The target was the DUF3310 domain-containing protein from Mycolicibacter.

Target sequence: MSADMVNHPPHYGSHPSGIECIEITELCSFTLGNAIKYIWRAWDKGNLDEDLDKARWYLRRTAANGCASAPPFKAQQLLITAVTSDGNGRRAGLLSLIRIGRPLAASDLITDMIGNDR

Starting nanobody, numbered sequentially: QVQLVESGGGLVQAGDSLRLSCAASGRTSSIYLMGWFRQAPGKERERVASIIPSVNFTDYADSVKGRFTISRDNAKRTLYLQMNTLKPEDTAVYYCAAETTSLVLYWGQGTQVTVSS

The two are predicted to dock like this:
């Protein structure tokens, strides 16, 4: 199967697309990459609310920094593949909002899912 | 090689409802994202609503949230925009758009919506 089984043990939930999170986040700004990372893993480890809360913080930071609102083109292509293969509609929705440059809309969707900040 | 044809536009009064349709034909299997855009005279084209058909995820511009609903009938390959509580500010040409997994963007010809006060 994959040559990466030794370095990526099965207890990490792989994305249905076969794409690894790092392939996307390494192309992104620090804050946007972290937001994607926490969304990517949120359903995998039983830490959903905590991971989405962290993603929301990074999405708000991305919007506040004046950074490019959308990921670079190559990251956008990988995100399209991830979104179209994802049976998890909430994760796909969050990733799609990020792809089209809507980090605050993604932050608002997280609030709808897990409630307001403390 | 996707063709999009909008219909359902017209002249209505403030507070009325209107339903736009967009029929998609051609090689539609690669479409991953569809949406409605609008352009008022003297303004830039703006996104109104979008949908990811494979997961039925929808998103709306703030100006239309709670009033407009995007939906899709997969069997008929038709995209809809239900527009409720219309305002004069909603007056525009409305365009259907589809983006493929190859990042090719297709547009319809547009349908005029005019909301009188």
């Amino acid at each position: 199967m994959s040559a990466d089984m030794v370095n990526h043990p099965p207890h990490y939930g792989s994305h249905p697309s076969g794409i690894e999170c790092i392939e996307i986040t390494e192309l992104c700004s620090f804050t946007l990459g972290n937001a994607i990372k926490y969304i990517w893993r949120a359903w995998d480890k039983g830490n959903l609310d905590e991971d989405l809360d962290k993603a929301r913080w990074y999405l708000r930071r991305t919007a506040a920094n004046g950074c490019a609102s959308a990921p670079p083109f190559k990251a956008q292509q990988l995100l399209i593949t991830a979104v179209t293969s994802d049976g998890n509609g909430r994760r796909a929705g969050l990733l799609s909002l990020i792809r089209i440059g809507r980090p605050l809309a993604a932050s608002d969707l997280i609030t709808d899912m897990i409630g307001n900040d403390r | 090689q996707v063709q999009l044809v909008e219909s359902g536009g017209g002249l209505v009064q403030a507070g009325d409802s209107l339903r736009l349709s967009c029929a998609a034909s051609g090689r539609t299997s690669s479409i991953y994202l569809m949406g409605w855009f609008r352009q008022a005279p003297g303004k830039e084209r703006e996104r109104v609503a979008s949908i990811i058909p494979s997961v039925n995820f929808t998103d709306y511009a703030d100006s239309v949230k709670g009033r407009f609903t995007i939906s899709r009938d997969n069997a008929k390959r038709t995209l809809y925009l239900q527009m409720n509580t219309l305002k004069p500010e909603d007056t525009a040409v409305y365009y259907c758009a589809a983006e493929t997994t190859s990042l090719v963007l297709y547009w319809g010809q547009g349908t005029q919506v005019t909301v009188s006060s």

All structures here were modeled, and their consequences for binding are estimates that no experiment has tested.

The first step changed the nanobody's Y to D at position 32, E to P at position 99, T to I at position 101 and L to Q at position 103, and was predicted to destabilize the complex. Originally, Y32 in CDR1 lay against target I80 and T84 and hydrogen-bonded to target R99. In CDR3, E99 formed a salt bridge with that arginine, and L103 covered target F73, Q77 and I80. The variant could not be placed reliably, plausibly because it gave up both nonpolar surface and a charge pair. The starting design remained the template, the best design so far.

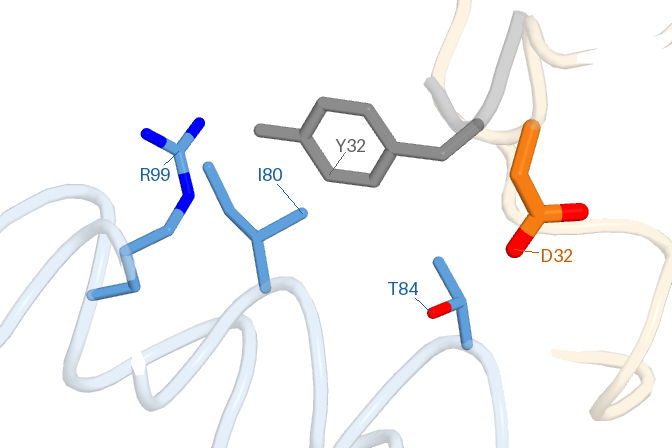
Y to D at position 32, overlaid on the template's pose, with the old side chain gray, the new one orange and target I80, T84 and R99 blue. Dashes in these pictures mark polar contacts in a single prediction; the text counts only contacts that most of the models share.

Next came I to V at position 52, S to R at position 54, D to N at position 59 and L to N at position 103, together expected to reduce affinity. In CDR2, I52 had rested on target V83 and S96, while D59 touched target L97 and paired with target R102. No dependable binding geometry emerged. Asparagine can supply neither aspartate's charge nor leucine's greasy surface, and either loss may have mattered.

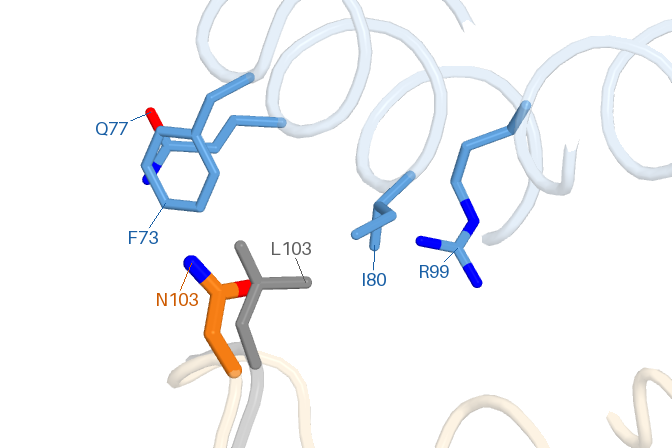
L to N at position 103, overlaid on the template's pose near target F73, Q77 and I80.

A single mutation, T to N at position 100, was expected to hurt binding. This CDR3 threonine had no consistent partner on the target, and the variant's placement was uncertain, so the contacts offered no explanation.

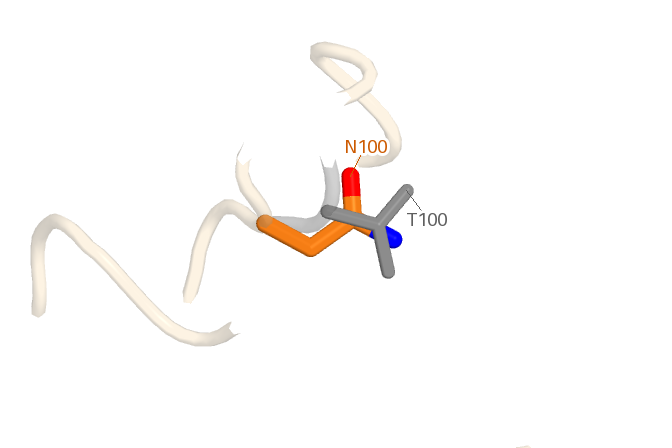
T to N at position 100, with no target residue close enough to draw.

Pairing Y to R at position 32 with T to S at position 101 was predicted to destabilize the complex. Binder T101 had only grazed target I80 and T84, whereas Y32 sat against both. An arginine there might be repelled by target R99, although the model was too uncertain to show this.

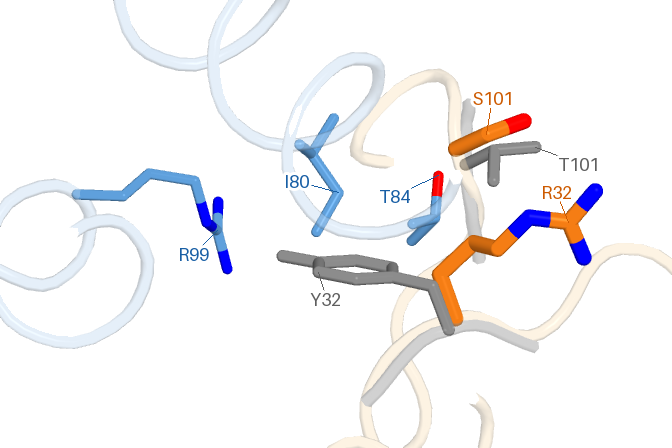
Y to R at position 32 and T to S at position 101, beside target I80, T84 and R99.

The fifth step combined Y to V at position 32, I to L at position 52, F to L at position 57 and L to W at position 103, and was expected to reduce affinity. Binder F57 had lain across target G93, L97 and L109, and the other three residues also made packing contacts. All the replacements were hydrophobic, yet the variant found no convincing fit, suggesting that shape mattered too.

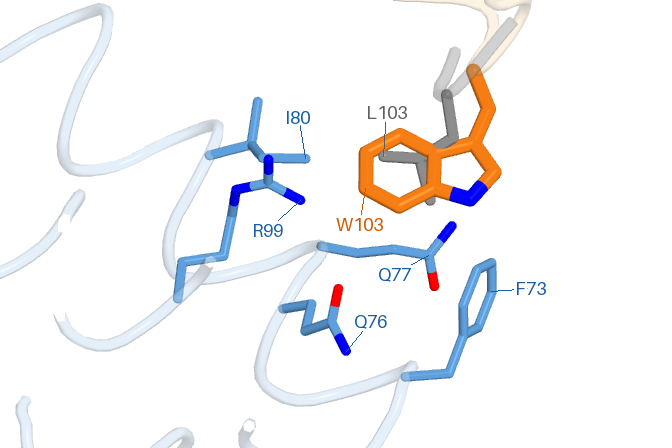
L to W at position 103, overlaid on the template's pose near target F73, Q76, Q77 and I80.

Changing I to T at position 52 and L to H at position 103 was expected to hurt. Both mutations put polar groups where the binder had met nonpolar side chains, including target V83, F73 and I80. Burying such groups without partners is costly, a possible reason why no clear binding mode appeared.

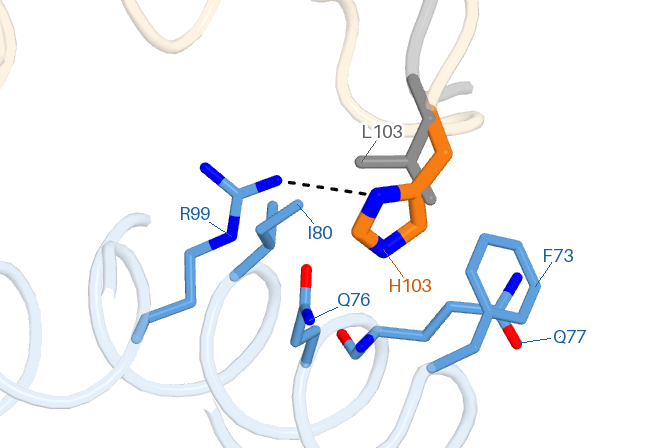
L to H at position 103, beside target F73, Q76, Q77 and I80.

S to V at position 54 and V to L at position 55 were together predicted to stabilize the complex. Binder S54 had brushed target T84, while V54 had no regular partner. V55 had touched target G89 and A92, and L55 kept only A92. Elsewhere, Y32 took over contact with target V83 from I52 and lost its hydrogen bond to target R99, and L103 reached target Q76. The benefit may have come from this resettling of the interface. Both mutations entered the template.

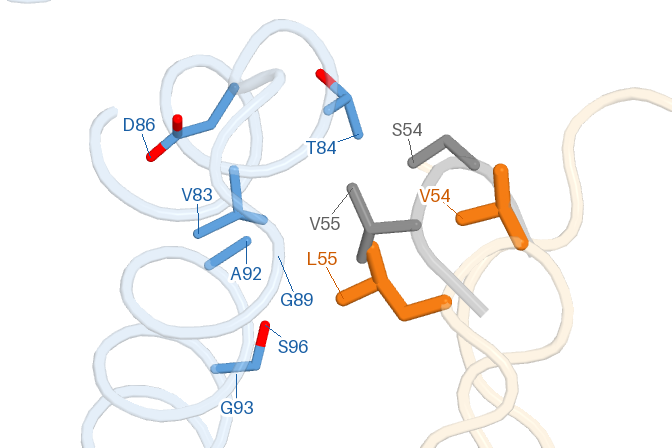
S to V at position 54 and V to L at position 55, near target T84, G89 and A92.

On this new template, Y to F at position 32 with L to A at position 55 was expected to reduce affinity. Phenylalanine kept the ring that had met target I80, V83 and T84 but dropped its hydroxyl, while alanine shortened the side chain facing target A92. With no trustworthy structure, neither loss could be singled out.

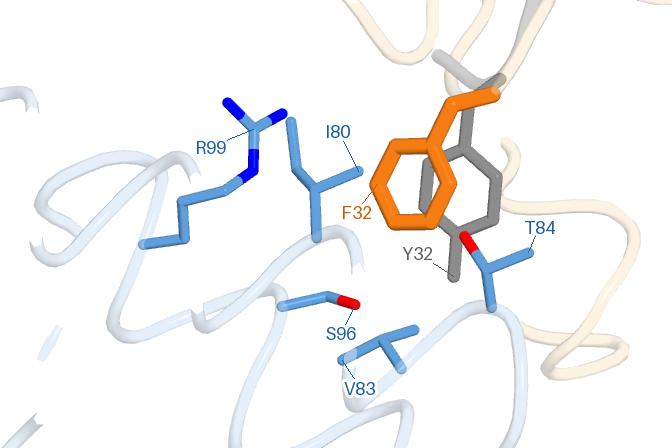
Y to F at position 32, beside target I80, V83, T84 and S96.

The ninth step introduced Y to I at position 32, L to S at position 55, D to E at position 59 and E to H at position 99, and was predicted to destabilize the complex severely. It altered two packing residues and the partners of target R102 and R99, leaving the binder's position unresolved. Glutamate preserved the charge at binder position 59, but a mostly neutral histidine would be a poor partner for target R99.

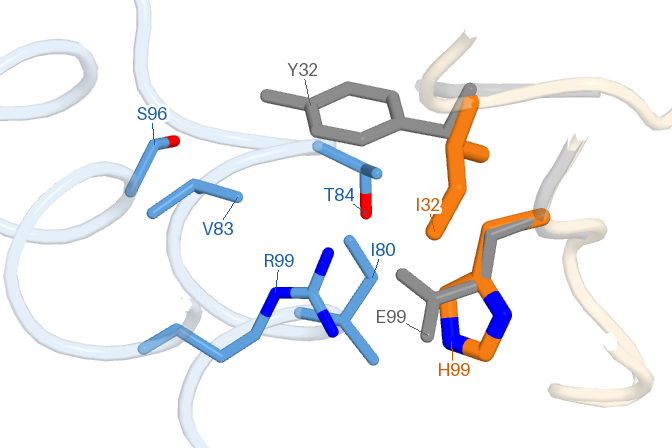
Y to I at position 32 and E to H at position 99, overlaid on the template's pose near target I80 and R99.

Taken alone, Y to I at position 32 was expected to reduce affinity sharply. This mutation was enough to leave the nanobody without a credible placement. The shorter, branched isoleucine probably could not substitute for tyrosine across target I80, V83 and T84.

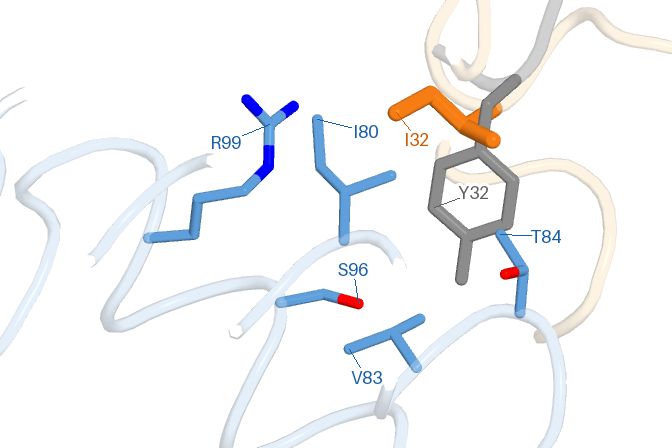
Y to I at position 32, beside target I80, V83 and T84.

Y to L at position 32 was expected to hurt badly as well. Leucine branches one carbon farther from the backbone than isoleucine, but it too gave no reliable arrangement. Hydrophobicity alone seemed insufficient for this patch of target helix.

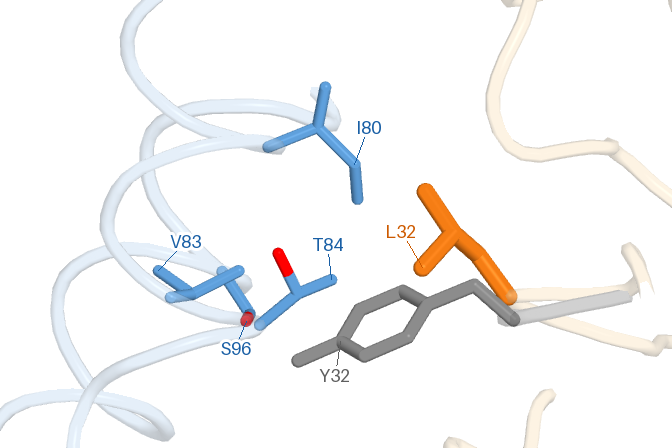
Y to L at position 32, overlaid on the template's pose near target I80, V83 and T84.

The next set, L to I at position 33, L to V at position 55, F to Y at position 57 and T to D at position 101, was predicted to destabilize the complex greatly. Binder L33 had only skimmed target R99 and I100. The other mutations undid an accepted change, added a hydroxyl to the ring facing target L97, and put a charge near target I80. Any could have contributed, and the new contacts were uncertain.

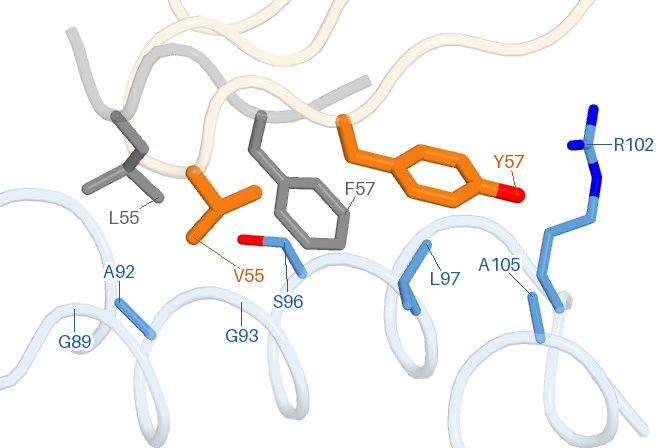
F to Y at position 57 and L to V at position 55, near target A92, G93 and L97.

Combining L to V at position 33, E to Y at position 99, T to A at position 101 and L to I at position 103 was expected to reduce affinity substantially. No well-defined complex resulted. Three mutations were fairly conservative, making the loss of the acid that paired with target R99 a natural suspect, though it was not isolated.

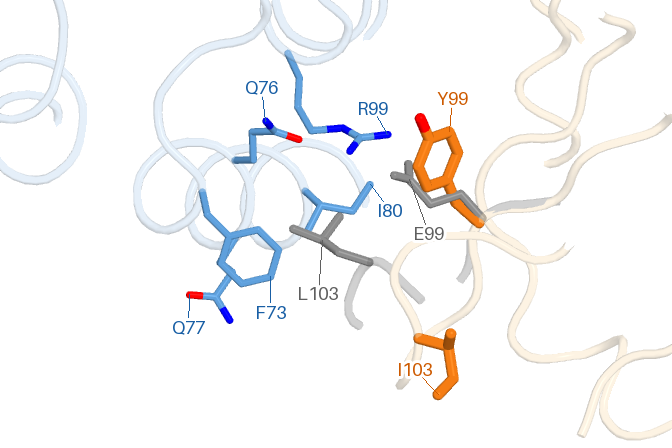
L to I at position 103 and E to Y at position 99, overlaid on the template's pose near target F73, I80 and R99.

By itself, T to Y at position 101 was expected to hurt considerably. The threonine had made only glancing contact with target I80 and T84, yet the variant could not be positioned with confidence. Perhaps the ring crowded the helix or reshaped CDR3, since light contact need not mean spare room.

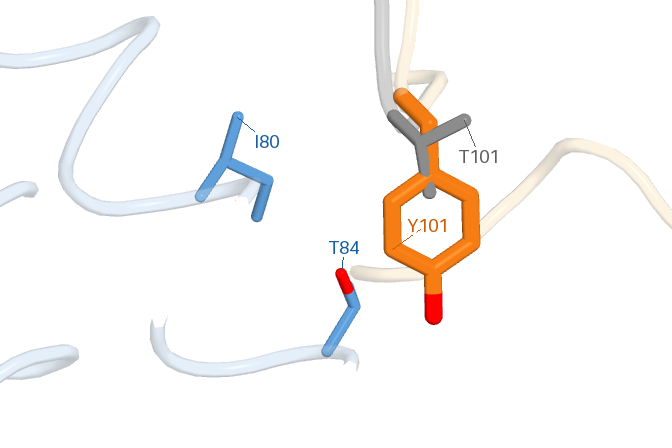
T to Y at position 101, overlaid on the template's pose near target I80 and T84.

The following step, F to I at position 57, was expected to enhance affinity markedly. Isoleucine kept the contacts with target G93 and L97 and gave up the one with target L109. Glycine leaves a shallow hollow on a helix, and a compact, branched side chain may have fitted it better than a broad ring did. The mutation was carried into the template.

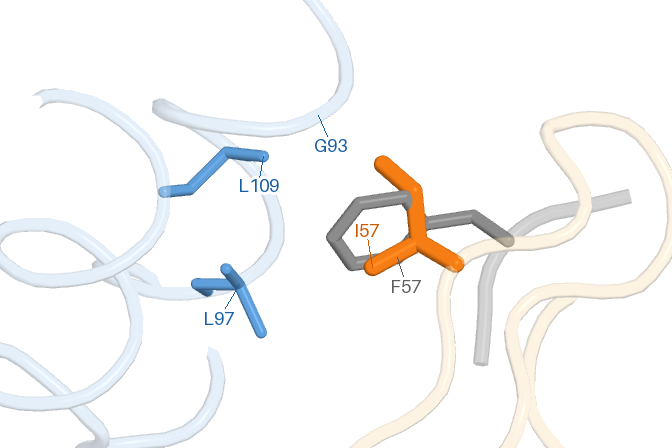
F to I at position 57, beside target G93, L97 and L109.

S to L at position 50, P to T at position 53, L to I at position 103 and L to M at position 105 were jointly predicted to stabilize the complex. Their own contacts explained little. Binder position 50 still grazed target I100, positions 53 and 105 had no lasting partners, and I103 met target F73, Q76, Q77 and I80 as leucine had. However, binder I52 gained packing against target S96 and L97, so the nearby mutations may have adjusted CDR2. All four joined the template, with no way to divide the credit.

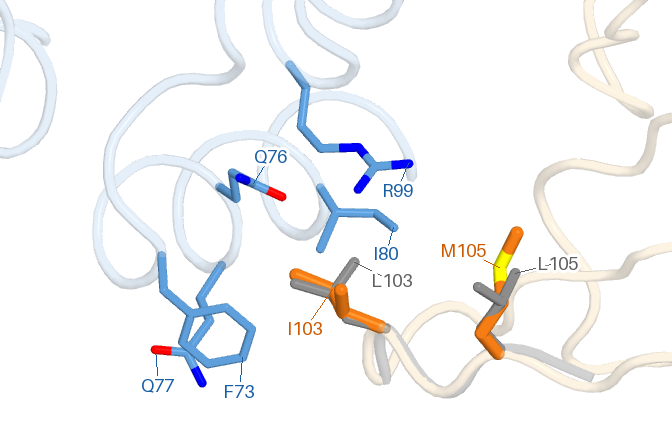
L to I at position 103 and L to M at position 105, with target F73, Q76, Q77 and I80.

With Y to M at position 32 and I to V at position 52, predicted affinity was essentially unchanged. By now Y32 hydrogen-bonded to target S96 besides covering target I80, V83 and T84, whereas M32 retained only I80. V52 loosened the contact with target S96 and L97. Possibly in compensation, binder V54 settled onto target G89 and A92 as L55 shifted from A92 to G89. Tyrosine was therefore replaceable in this setting, but the template was kept.

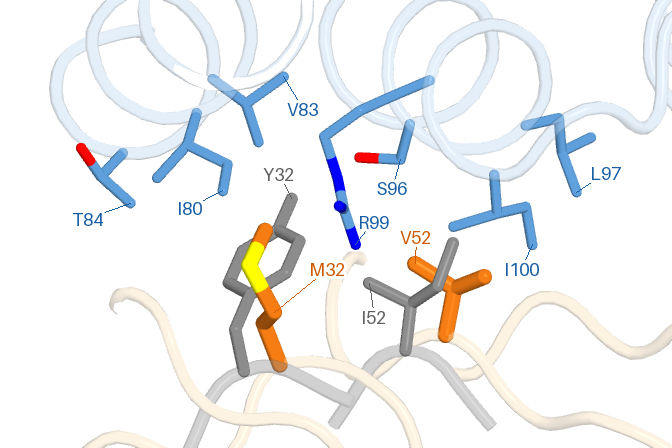
Y to M at position 32 and I to V at position 52, near target I80, S96 and L97.

Mutating L to F at position 50 and E to L at position 99 was predicted to destabilize the complex strongly. Leucine could not maintain the salt bridge to target R99, and phenylalanine added bulk near target I100. Either might explain why the nanobody had no clear place on the target.

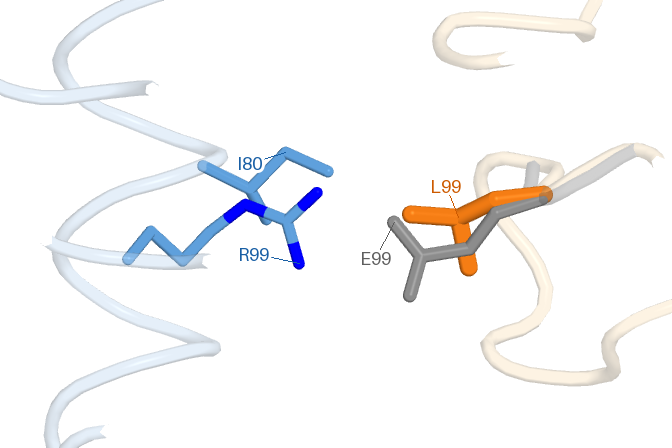
E to L at position 99, overlaid on the template's pose near target I80 and R99.

I to M at position 57 with T to K at position 100 was expected to reduce affinity steeply. Methionine kept target G93 but traded target L97 for L109, and binder I52 also lost L97. T100 had brushed target I80, whereas the lysine found no steady partner. Uncovering L97 was a plausible cause, although the added charge could also have contributed.

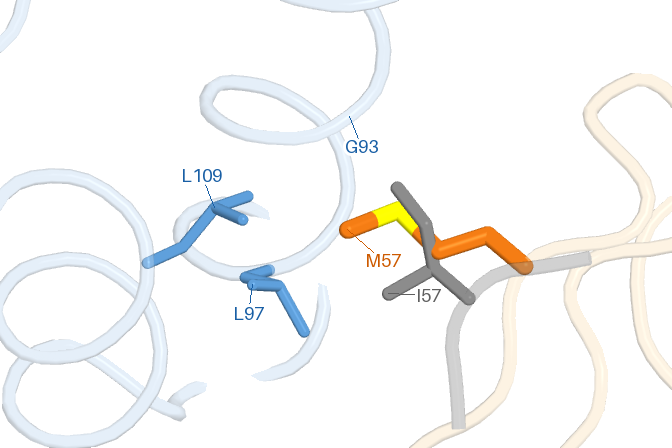
I to M at position 57, beside target G93, L97 and L109.

The best design overall came from the sixteenth step and was predicted to form a far more stable complex than the starting nanobody. Its new residues were L50, T53, V54, L55, I57, I103 and M105.

Final sequence: QVQLVESGGGLVQAGDSLRLSCAASGRTSSIYLMGWFRQAPGKERERVALIITVLNITDYADSVKGRFTISRDNAKRTLYLQMNTLKPEDTAVYYCAAETTSIVMYWGQGTQVTVSS

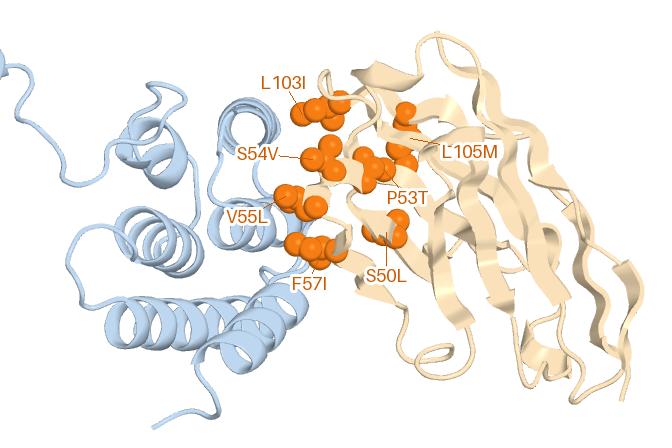
The final complex, with the target pale blue, the nanobody pale orange and side chains that differ from the start as orange spheres.

For this target, the predictions favored closely fitting, mostly nonpolar side chains on the helices, together with acids facing two arginines. The clearest single gain was isoleucine at binder position 57, against target G93 and L97. Nearby, I52 met target S96 and L97, L55 met target A92, and L33 met target I100. Position 103 carried leucine or isoleucine against target F73, Q76, Q77 and I80, while polar residues and tryptophan there appeared only in unfavorable combinations. Position 32 favored tyrosine, which spanned target I80, V83 and T84 and hydrogen-bonded to target S96, although methionine was tolerated in one pairing.

The favored designs all kept binder E99 opposite target R99 and binder D59 opposite target R102. Every variant that altered either acid was expected to lose affinity, though each carried other mutations too. The firmest predictions of what to avoid came from single mutations in the binder: isoleucine or leucine at position 32, tyrosine at position 101 and, with a smaller penalty, asparagine at position 100.